Biochemist: The target is a phage holin from Thermodesulfobacteriota, possibly just one domain of it: MNALKLMLSSMWGFVKPFARQFLTKAGPVLAKAAMEAVTVTATMHGSASHEKRDKAYDLIIDDLKQQGVAMGTDVSTSMVNAAIEVAVQNLKDK

The starting nanobody, numbered sequentially along its chain, is: QVQLVESGGGSVQAGGSLRLSCAASGNTFSTNAYGWFRQAPGKEREGVAALSSSGIIAYYADSVKGRFTVSLDNAKNTVYLQMNSLKPEDTALYYCAAYAGSLDYDGKNGNKADYWGQGTQVTVSA

A model of the two together, with the target as the first chain:
């Protein structure tokens, strides 16, 4: 086994605990932000369903930034949109 | 189930500040969001701000964005509305509201709040 492969193996051990902290932090932060943003935007009057979703998205992104969660690195657009739809369904099922 | 009592209203000159308080009591654990509304004479009641029950996420009407700040003190179960750079057009009766039930997200009409306070008057003179 050459030195490069040994170095990459060693780096994974160092990075692994750090990656878990990001995933643990980002997931709960996103879920909470989505639930709260959907709840608040549900109070909007006269807005179409997609306008409320667009506003919820903006509120989530602002909260993620304040919490130190980076878009593209920690959370994707697809993850945020999925969280919104789960939160919308949870609001209806209450 | 939830009682809301507003305070902090009064008269102030344009450019001034006021802080409204809304003390919530009763079964507040079921509350999803709080809202501030206002109604001026001859106008329909309008939403001013809304805040998630954790106090983390807020929504503001465009007419007050950047001037008003809504917040929550969880220890006191009290919602605040800090109103800065007040204008005569902010003159209104201000109401605190709470949302506790199921919310319809896909309809075009806004959800009605489940609980309301009696309101507190804010008067801004030129």
């Amino acid at each position: 086994m050459n030195a490069l492969k040994l170095m990459l193996s060693s780096m994974w051990g160092f990075v692994k605990p750090f990656a878990r902290q990001f995933l643990t932090k980002a997931g709960p932060v996103l879920a909470k932000a989505a639930m709260e943003a959907v709840t608040v935007t549900a109070t909007m009057h006269g807005s179409a369903s997609h306008e409320k979703r667009d506003k919820a998205y903006d509120l989530i992104i602002d909260d993620l930034k304040q919490q130190g969660v980076a878009m593209g690195t920690d959370v994707s657009t697809s993850m945020v949109n999925a969280a919104i739809e789960v939160a919308v369904q949870n609001l209806k099922d209450k | 189930q939830v009682q809301l009592v507003e305070s902090g209203g009064g008269s102030v000159q344009a450019g001034g500040s006021l802080r409204l308080s809304c003390a919530a009591s009763g079964n507040t654990f079921s509350t999803n969001a709080y809202g501030w509304f206002r109604q001026a004479p001859g106008k329909e009641r309008e939403g001013v701000a809304a805040l998630s029950s954790s106090g983390i996420i807020a929504y503001y009407a465009d007419s007050v964005k950047g001037r008003f700040t809504v917040s929550l003190d969880n220890a006191k179960n009290t919602v605040y509305l800090q109103m800065n750079s007040l204008k005569p057009e902010d003159t209104a009766l201000y109401y605190c509201a709470a949302y506790a039930g199921s919310l319809d997200y896909d309809g075009k009409n806004g959800n009605k709040a489940d609980y309301w306070g009696q309101g507190t008057q804010v008067t801004v003179s030129a």

Structural biologist: The structures and binding effects discussed here all come from computation rather than experiment.

Biochemist: The first round pairs Ile57Trp in the nanobody's CDR2 with Tyr105Met in CDR3. What happens?

Structural biologist: The variant ranks far worse, with no reliable placement on the target. Ile57 normally rests against the target's Ala33, Glu36, Ala37, Leu59 and Asp63. Tyr105 nestles among its Val38, Thr41, Ala42, Lys52, Arg53 and Val88, hydrogen-bonding to Thr41 and Lys52. Tryptophan may be too bulky, and methionine lacks tyrosine's ring and hydroxyl, but their effects can't be separated.

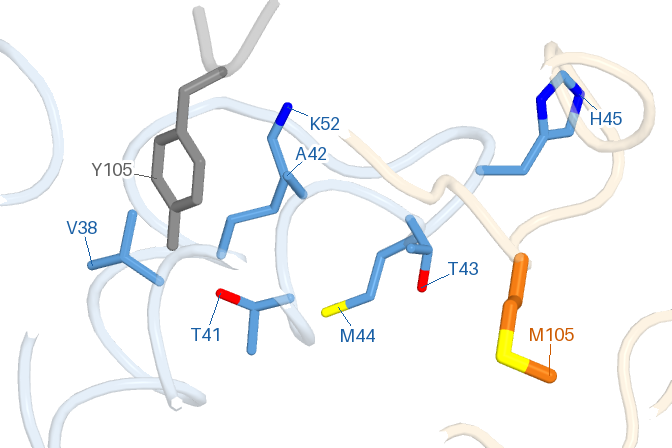
Tyr105Met on the earlier pose near target Val38, Thr41 and Lys52, with the old side chain gray, the new one orange and target residues blue. Throughout, dashed lines are the polar contacts of just the one model drawn; a bond that most other predictions lack is treated as absent in the text.

Biochemist: What about Lys108Asn with Gly110Ile, both in CDR3?

Structural biologist: Predicted binding is greatly reduced, and the pose becomes uncertain. Lys108 makes a backbone hydrogen bond with target Gly46, while Gly110 skims target Ala42 and Met44 through Gly46. A branched isoleucine might prevent a loop shape that glycine allows, though either replacement could be responsible.

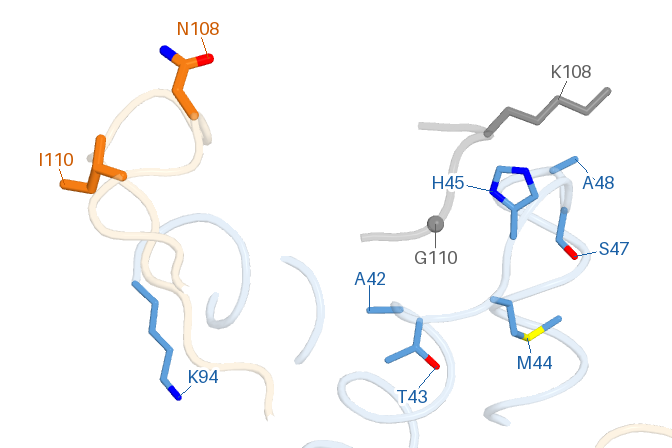
Lys108Asn and Gly110Ile on the earlier pose near target Ala42, Met44 and His45.

Biochemist: And Asn109Arg, between those positions?

Structural biologist: It ranks far worse and yields no dependable pose. Asn109 only brushes the target's His45 and Gly46, so its contacts don't explain an effect this large.

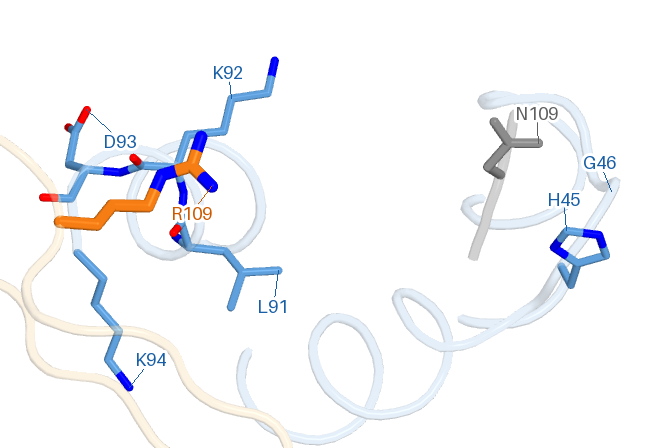
Asn109Arg on the earlier pose near target His45 and Gly46.

Biochemist: How does Ser54Tyr in CDR2 fare with Tyr105Ala?

Structural biologist: The pair is predicted to be strongly deleterious, leaving no convincing arrangement of the complex. Ser54 ordinarily hydrogen-bonds to target Glu36, which a bulky tyrosine may be unable to do from there. Alanine, meanwhile, can't fill the space that Tyr105 occupies. Both are plausible causes.

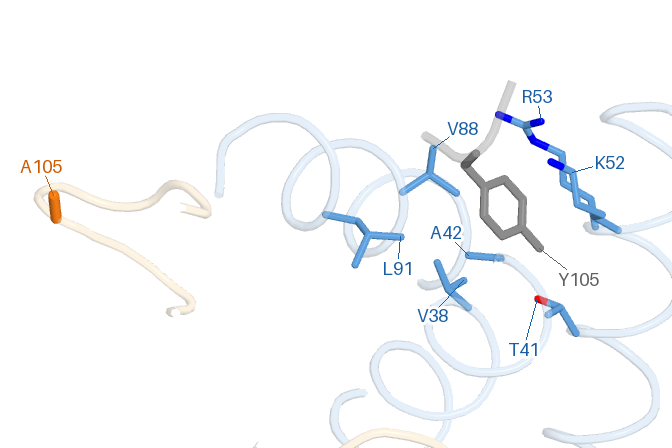
Tyr105Ala on the earlier pose near target Val38, Thr41, Lys52 and Val88.

Biochemist: What does Asp106Asn do in CDR3?

Structural biologist: It is predicted to bind far worse, without a trustworthy pose. Asp106 hydrogen-bonds to target Ser49 and forms salt bridges with target Arg53 and Lys92. Asparagine has a similar shape but no charge, so it can't keep those bridges, although that alone doesn't establish the cause.

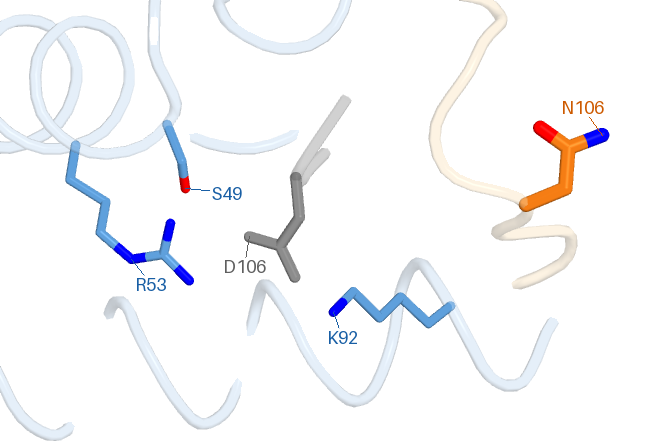
Asp106Asn on the earlier pose near target Ser49, Arg53 and Lys92.

Biochemist: And Asn32Lys, in CDR1?

Structural biologist: That ranks better and becomes the working design. The asparagine's hydrogen bond to target Lys94 disappears, and the lysine merely grazes target Thr39. Elsewhere, the nanobody's Tyr105 gains a hydrogen bond to the backbone of target Arg53. The benefit may be indirect, since the local contacts don't account for it.

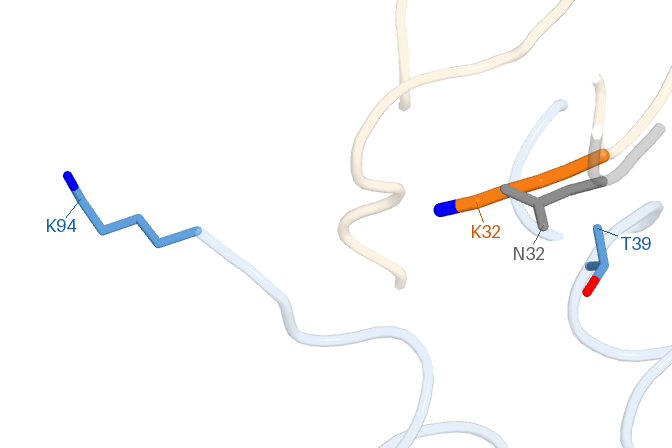
Asn32Lys near target Thr39 and Lys94.

Biochemist: What comes of Ile56Tyr together with Ala58Tyr in CDR2?

Structural biologist: They are predicted to destabilize the complex severely, and no credible pose emerges. Ile56 lies lightly against target Lys32, Glu36 and Asp63, and Ala58 against target Leu59. Large rings on both sides of the nanobody's Ile57 might crowd this surface, but I can't single out either.

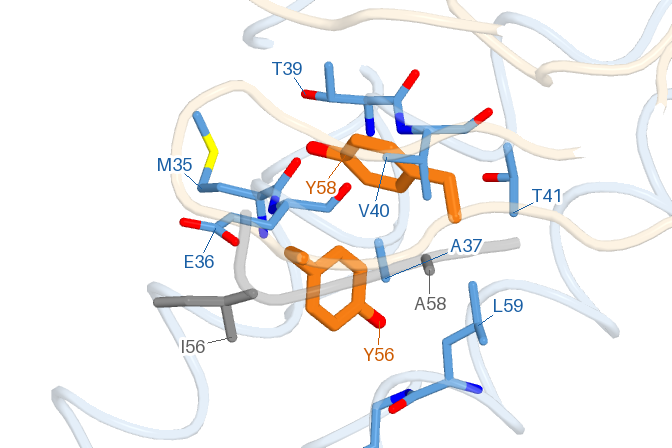
Ile56Tyr and Ala58Tyr on the earlier pose near target Glu36, Val40 and Leu59.

Biochemist: How about Ile56Arg?

Structural biologist: Predicted binding is improved, making this the working design. Where isoleucine made only slight contact, arginine forms a salt bridge with target Asp63 and lies against target Lys32 and Gln67. Pairing with the acid apparently outweighs having that lysine's positive charge nearby.

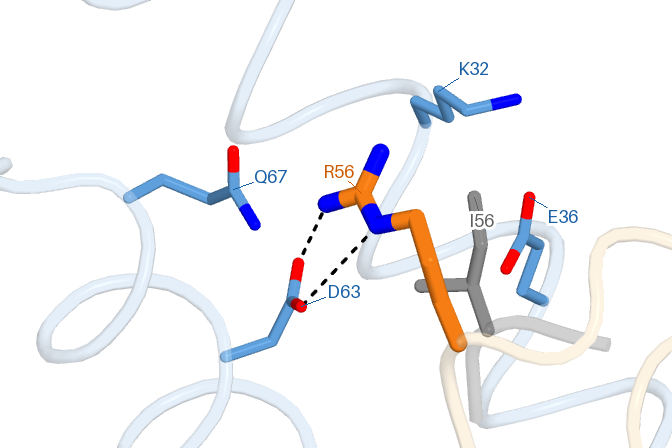
Ile56Arg among target Lys32, Glu36, Asp63 and Gln67.

Biochemist: And Tyr59Arg, also in CDR2?

Structural biologist: It is predicted to be neutral, so tyrosine stays. Both side chains lean on target Met44 and Lys55, and arginine also reaches target Val40. Its long hydrocarbon stem probably stands in for the ring.

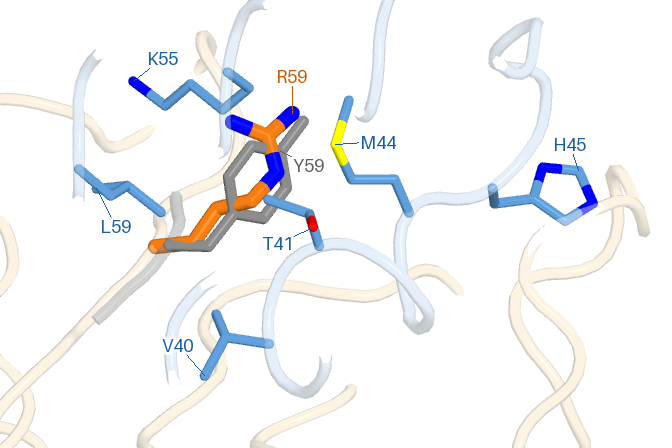
Tyr59Arg near target Val40, Met44 and Lys55.

Biochemist: What about Lys32Thr in CDR1 with Leu103Met in CDR3?

Structural biologist: Together they are predicted to bind better, and both enter the working design. Thr32 only brushes target Thr39 and Lys94. Met103 keeps leucine's contacts with target Ala42 and Leu91, trades Thr39 for Thr43, and adds a backbone hydrogen bond with Leu91. Flexible methionine may fit this patch more comfortably, though neither replacement is isolated.

Elsewhere, the nanobody's Arg56 gains a salt bridge to target Glu36 while leaving target Lys32 and Gln67. Its Ser102 loses a hydrogen bond to the backbone of target Lys94.

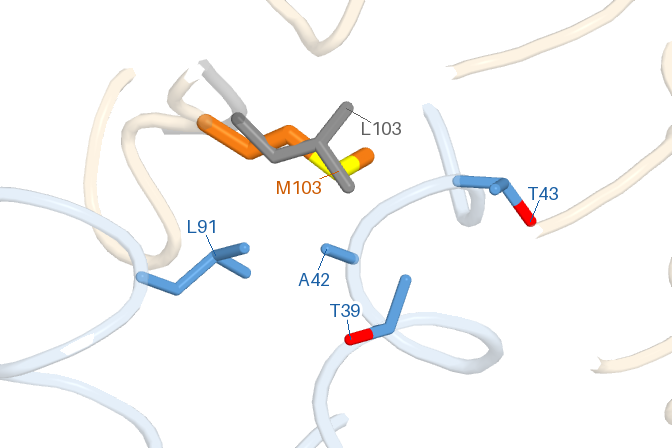
Leu103Met near target Thr39, Ala42, Thr43 and Leu91.

Biochemist: How does Tyr59Arg fare in this new background?

Structural biologist: Predicted binding is essentially unchanged, and tyrosine is kept. Arginine now hydrogen-bonds to target Thr43 and the Val40 backbone, and sits against Val40, Thr41 and Met44. However, it gives up target Lys55, and the nanobody's Ala50 loses contact with Thr43. The gains and losses seem to cancel.

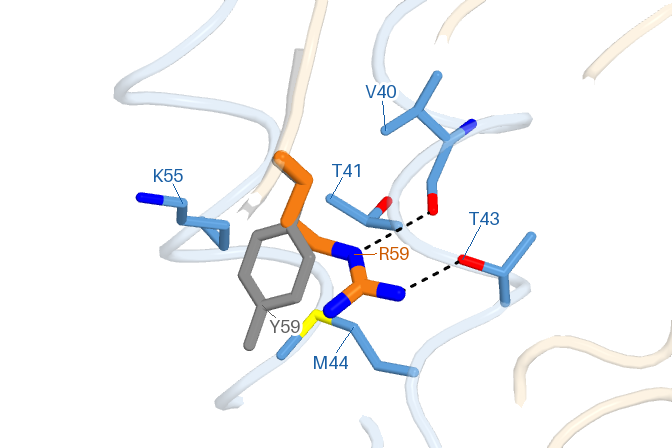
Tyr59Arg near target Val40, Thr41, Thr43 and Met44.

Biochemist: What is the effect of Ser54Gly?

Structural biologist: It ranks worse. Without the hydroxyl, the hydrogen bond to target Glu36 goes, and the nanobody's Arg56 loses its salt bridge to the same glutamate. New packing by its Thr32, Ala50 and Arg56 apparently can't compensate. Serine may help organize the polar contacts around Glu36.

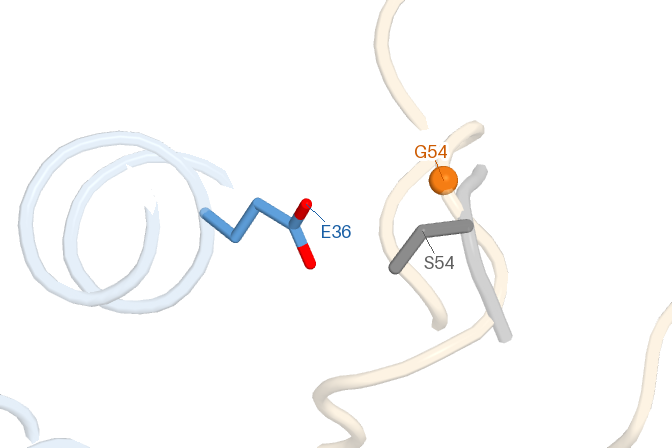
Ser54Gly beside target Glu36.

Biochemist: And Asn111Leu, in CDR3?

Structural biologist: Predicted binding is reduced. Asparagine hydrogen-bonds to the backbone of target Ala42, whereas leucine's nonpolar side chain can't, and just skims target Thr43 and His45. The nanobody's Met103 and Tyr105 also lose packing against target Thr43 and Thr41, respectively. Despite gains elsewhere, including a salt bridge from its Asp62 to target Lys55, CDR3 seems less well seated.

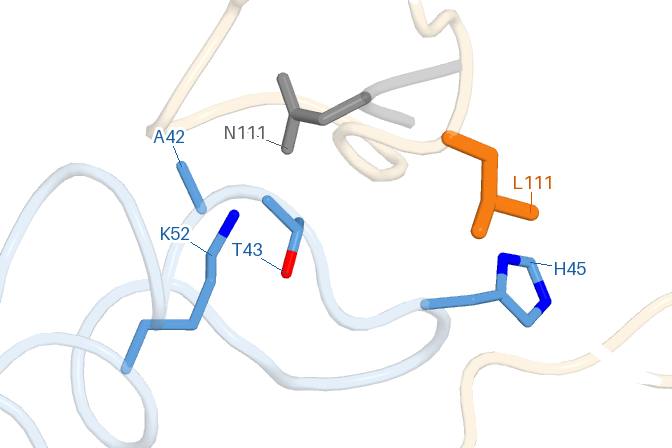
Asn111Leu near target Ala42, Thr43 and His45.

Biochemist: What does Asp106Thr do?

Structural biologist: It ranks about the same, so aspartate remains. Threonine gives up the salt bridges to target Arg53 and Lys92 and keeps only a faint contact with Ser49, while the nanobody's Met103 shifts from target Thr43 to Thr39. Charge therefore seems dispensable in this background. The contacts don't explain why asparagine fared so much worse in the starting design.

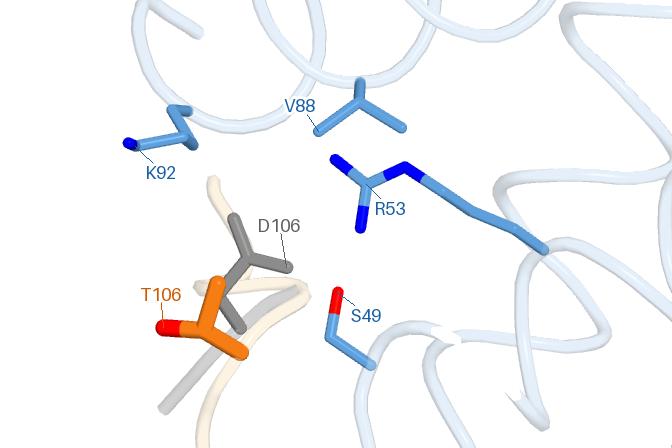
Asp106Thr near target Ser49, Arg53 and Lys92.

Biochemist: How about Ile57Glu?

Structural biologist: It is predicted to be strongly deleterious. Glutamate loses isoleucine's packing against target Ala33, Ala37 and Leu59, and lies against Glu36, Val40 and Asp63. That puts a negative charge close to Asp63, so repulsion probably compounds the loss of hydrophobic contact.

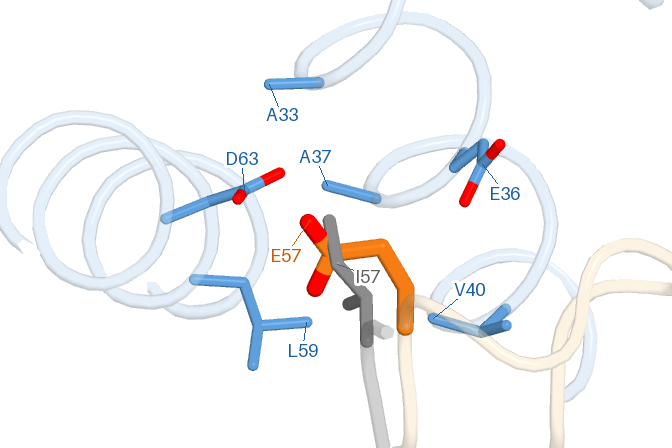
Ile57Glu among target Ala33, Glu36, Ala37, Leu59 and Asp63.

Biochemist: And Ser54Gly combined with Tyr59Arg?

Structural biologist: The combination ranks worse. Arg59 hydrogen-bonds to target Thr43 and the Val40 backbone, and rests on Met44 and Lys55. But target Glu36 again loses the Ser54 hydrogen bond and the Arg56 salt bridge, gaining a bond to Arg56's backbone instead. The nanobody's Ala50 and Met103 also leave Thr43. Given the single replacements, glycine is the likelier cause.

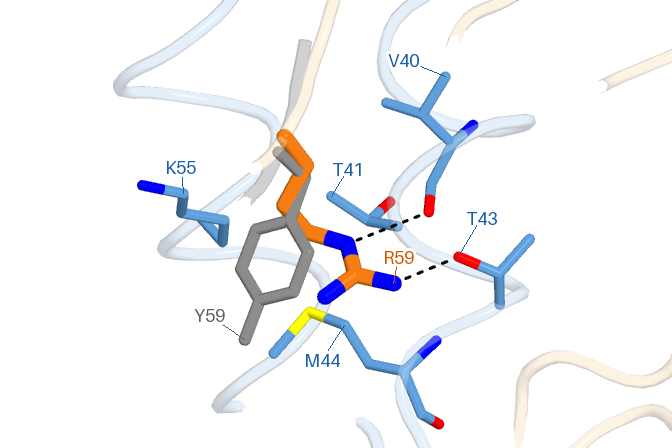
Tyr59Arg near target Val40, Thr43, Met44 and Lys55.

Biochemist: Which design comes out best overall?

Structural biologist: The one carrying Asn32Thr, Ile56Arg and Leu103Met. It ranks far better than the start, although its predicted interface is only moderately confident.

Its sequence is: QVQLVESGGGSVQAGGSLRLSCAASGNTFSTTAYGWFRQAPGKEREGVAALSSSGRIAYYADSVKGRFTVSLDNAKNTVYLQMNSLKPEDTALYYCAAYAGSMDYDGKNGNKADYWGQGTQVTVSA

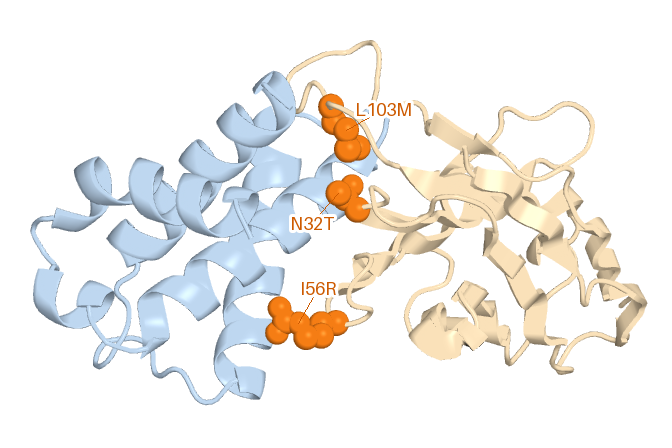
The whole final complex, with the target pale blue, the nanobody pale orange and side chains that differ from the start as orange spheres.

Biochemist: So what does this target want from a binder?

Structural biologist: In CDR2, the predictions favor hydrophobic isoleucine at 57, against target Ala33, Ala37 and Leu59, with polar partners for the acids alongside. Ser52 and Ser54 hydrogen-bond to target Glu36, and Arg56 pairs with Glu36 and Asp63. Position 59 accepts tyrosine or arginine against target Met44.

In CDR3, they favor keeping Tyr105, which combines broad packing with hydrogen bonds, although it is never replaced alone. Asn111 supplies a hydrogen bond to the backbone of target Ala42. Methionine at 103 fits against target Ala42, Thr43 and Leu91, sharing its credit with CDR1's Thr32. Position 106 takes aspartate or, in the improved background, threonine.

The predictions argue against a negative charge at 57, glycine at 54, leucine at 111 and, at least in the starting design, asparagine at 106 or arginine at 109. They also counsel caution with new bulky aromatics in CDR2 and with changes at 108 and 110, though that evidence comes only from paired replacements.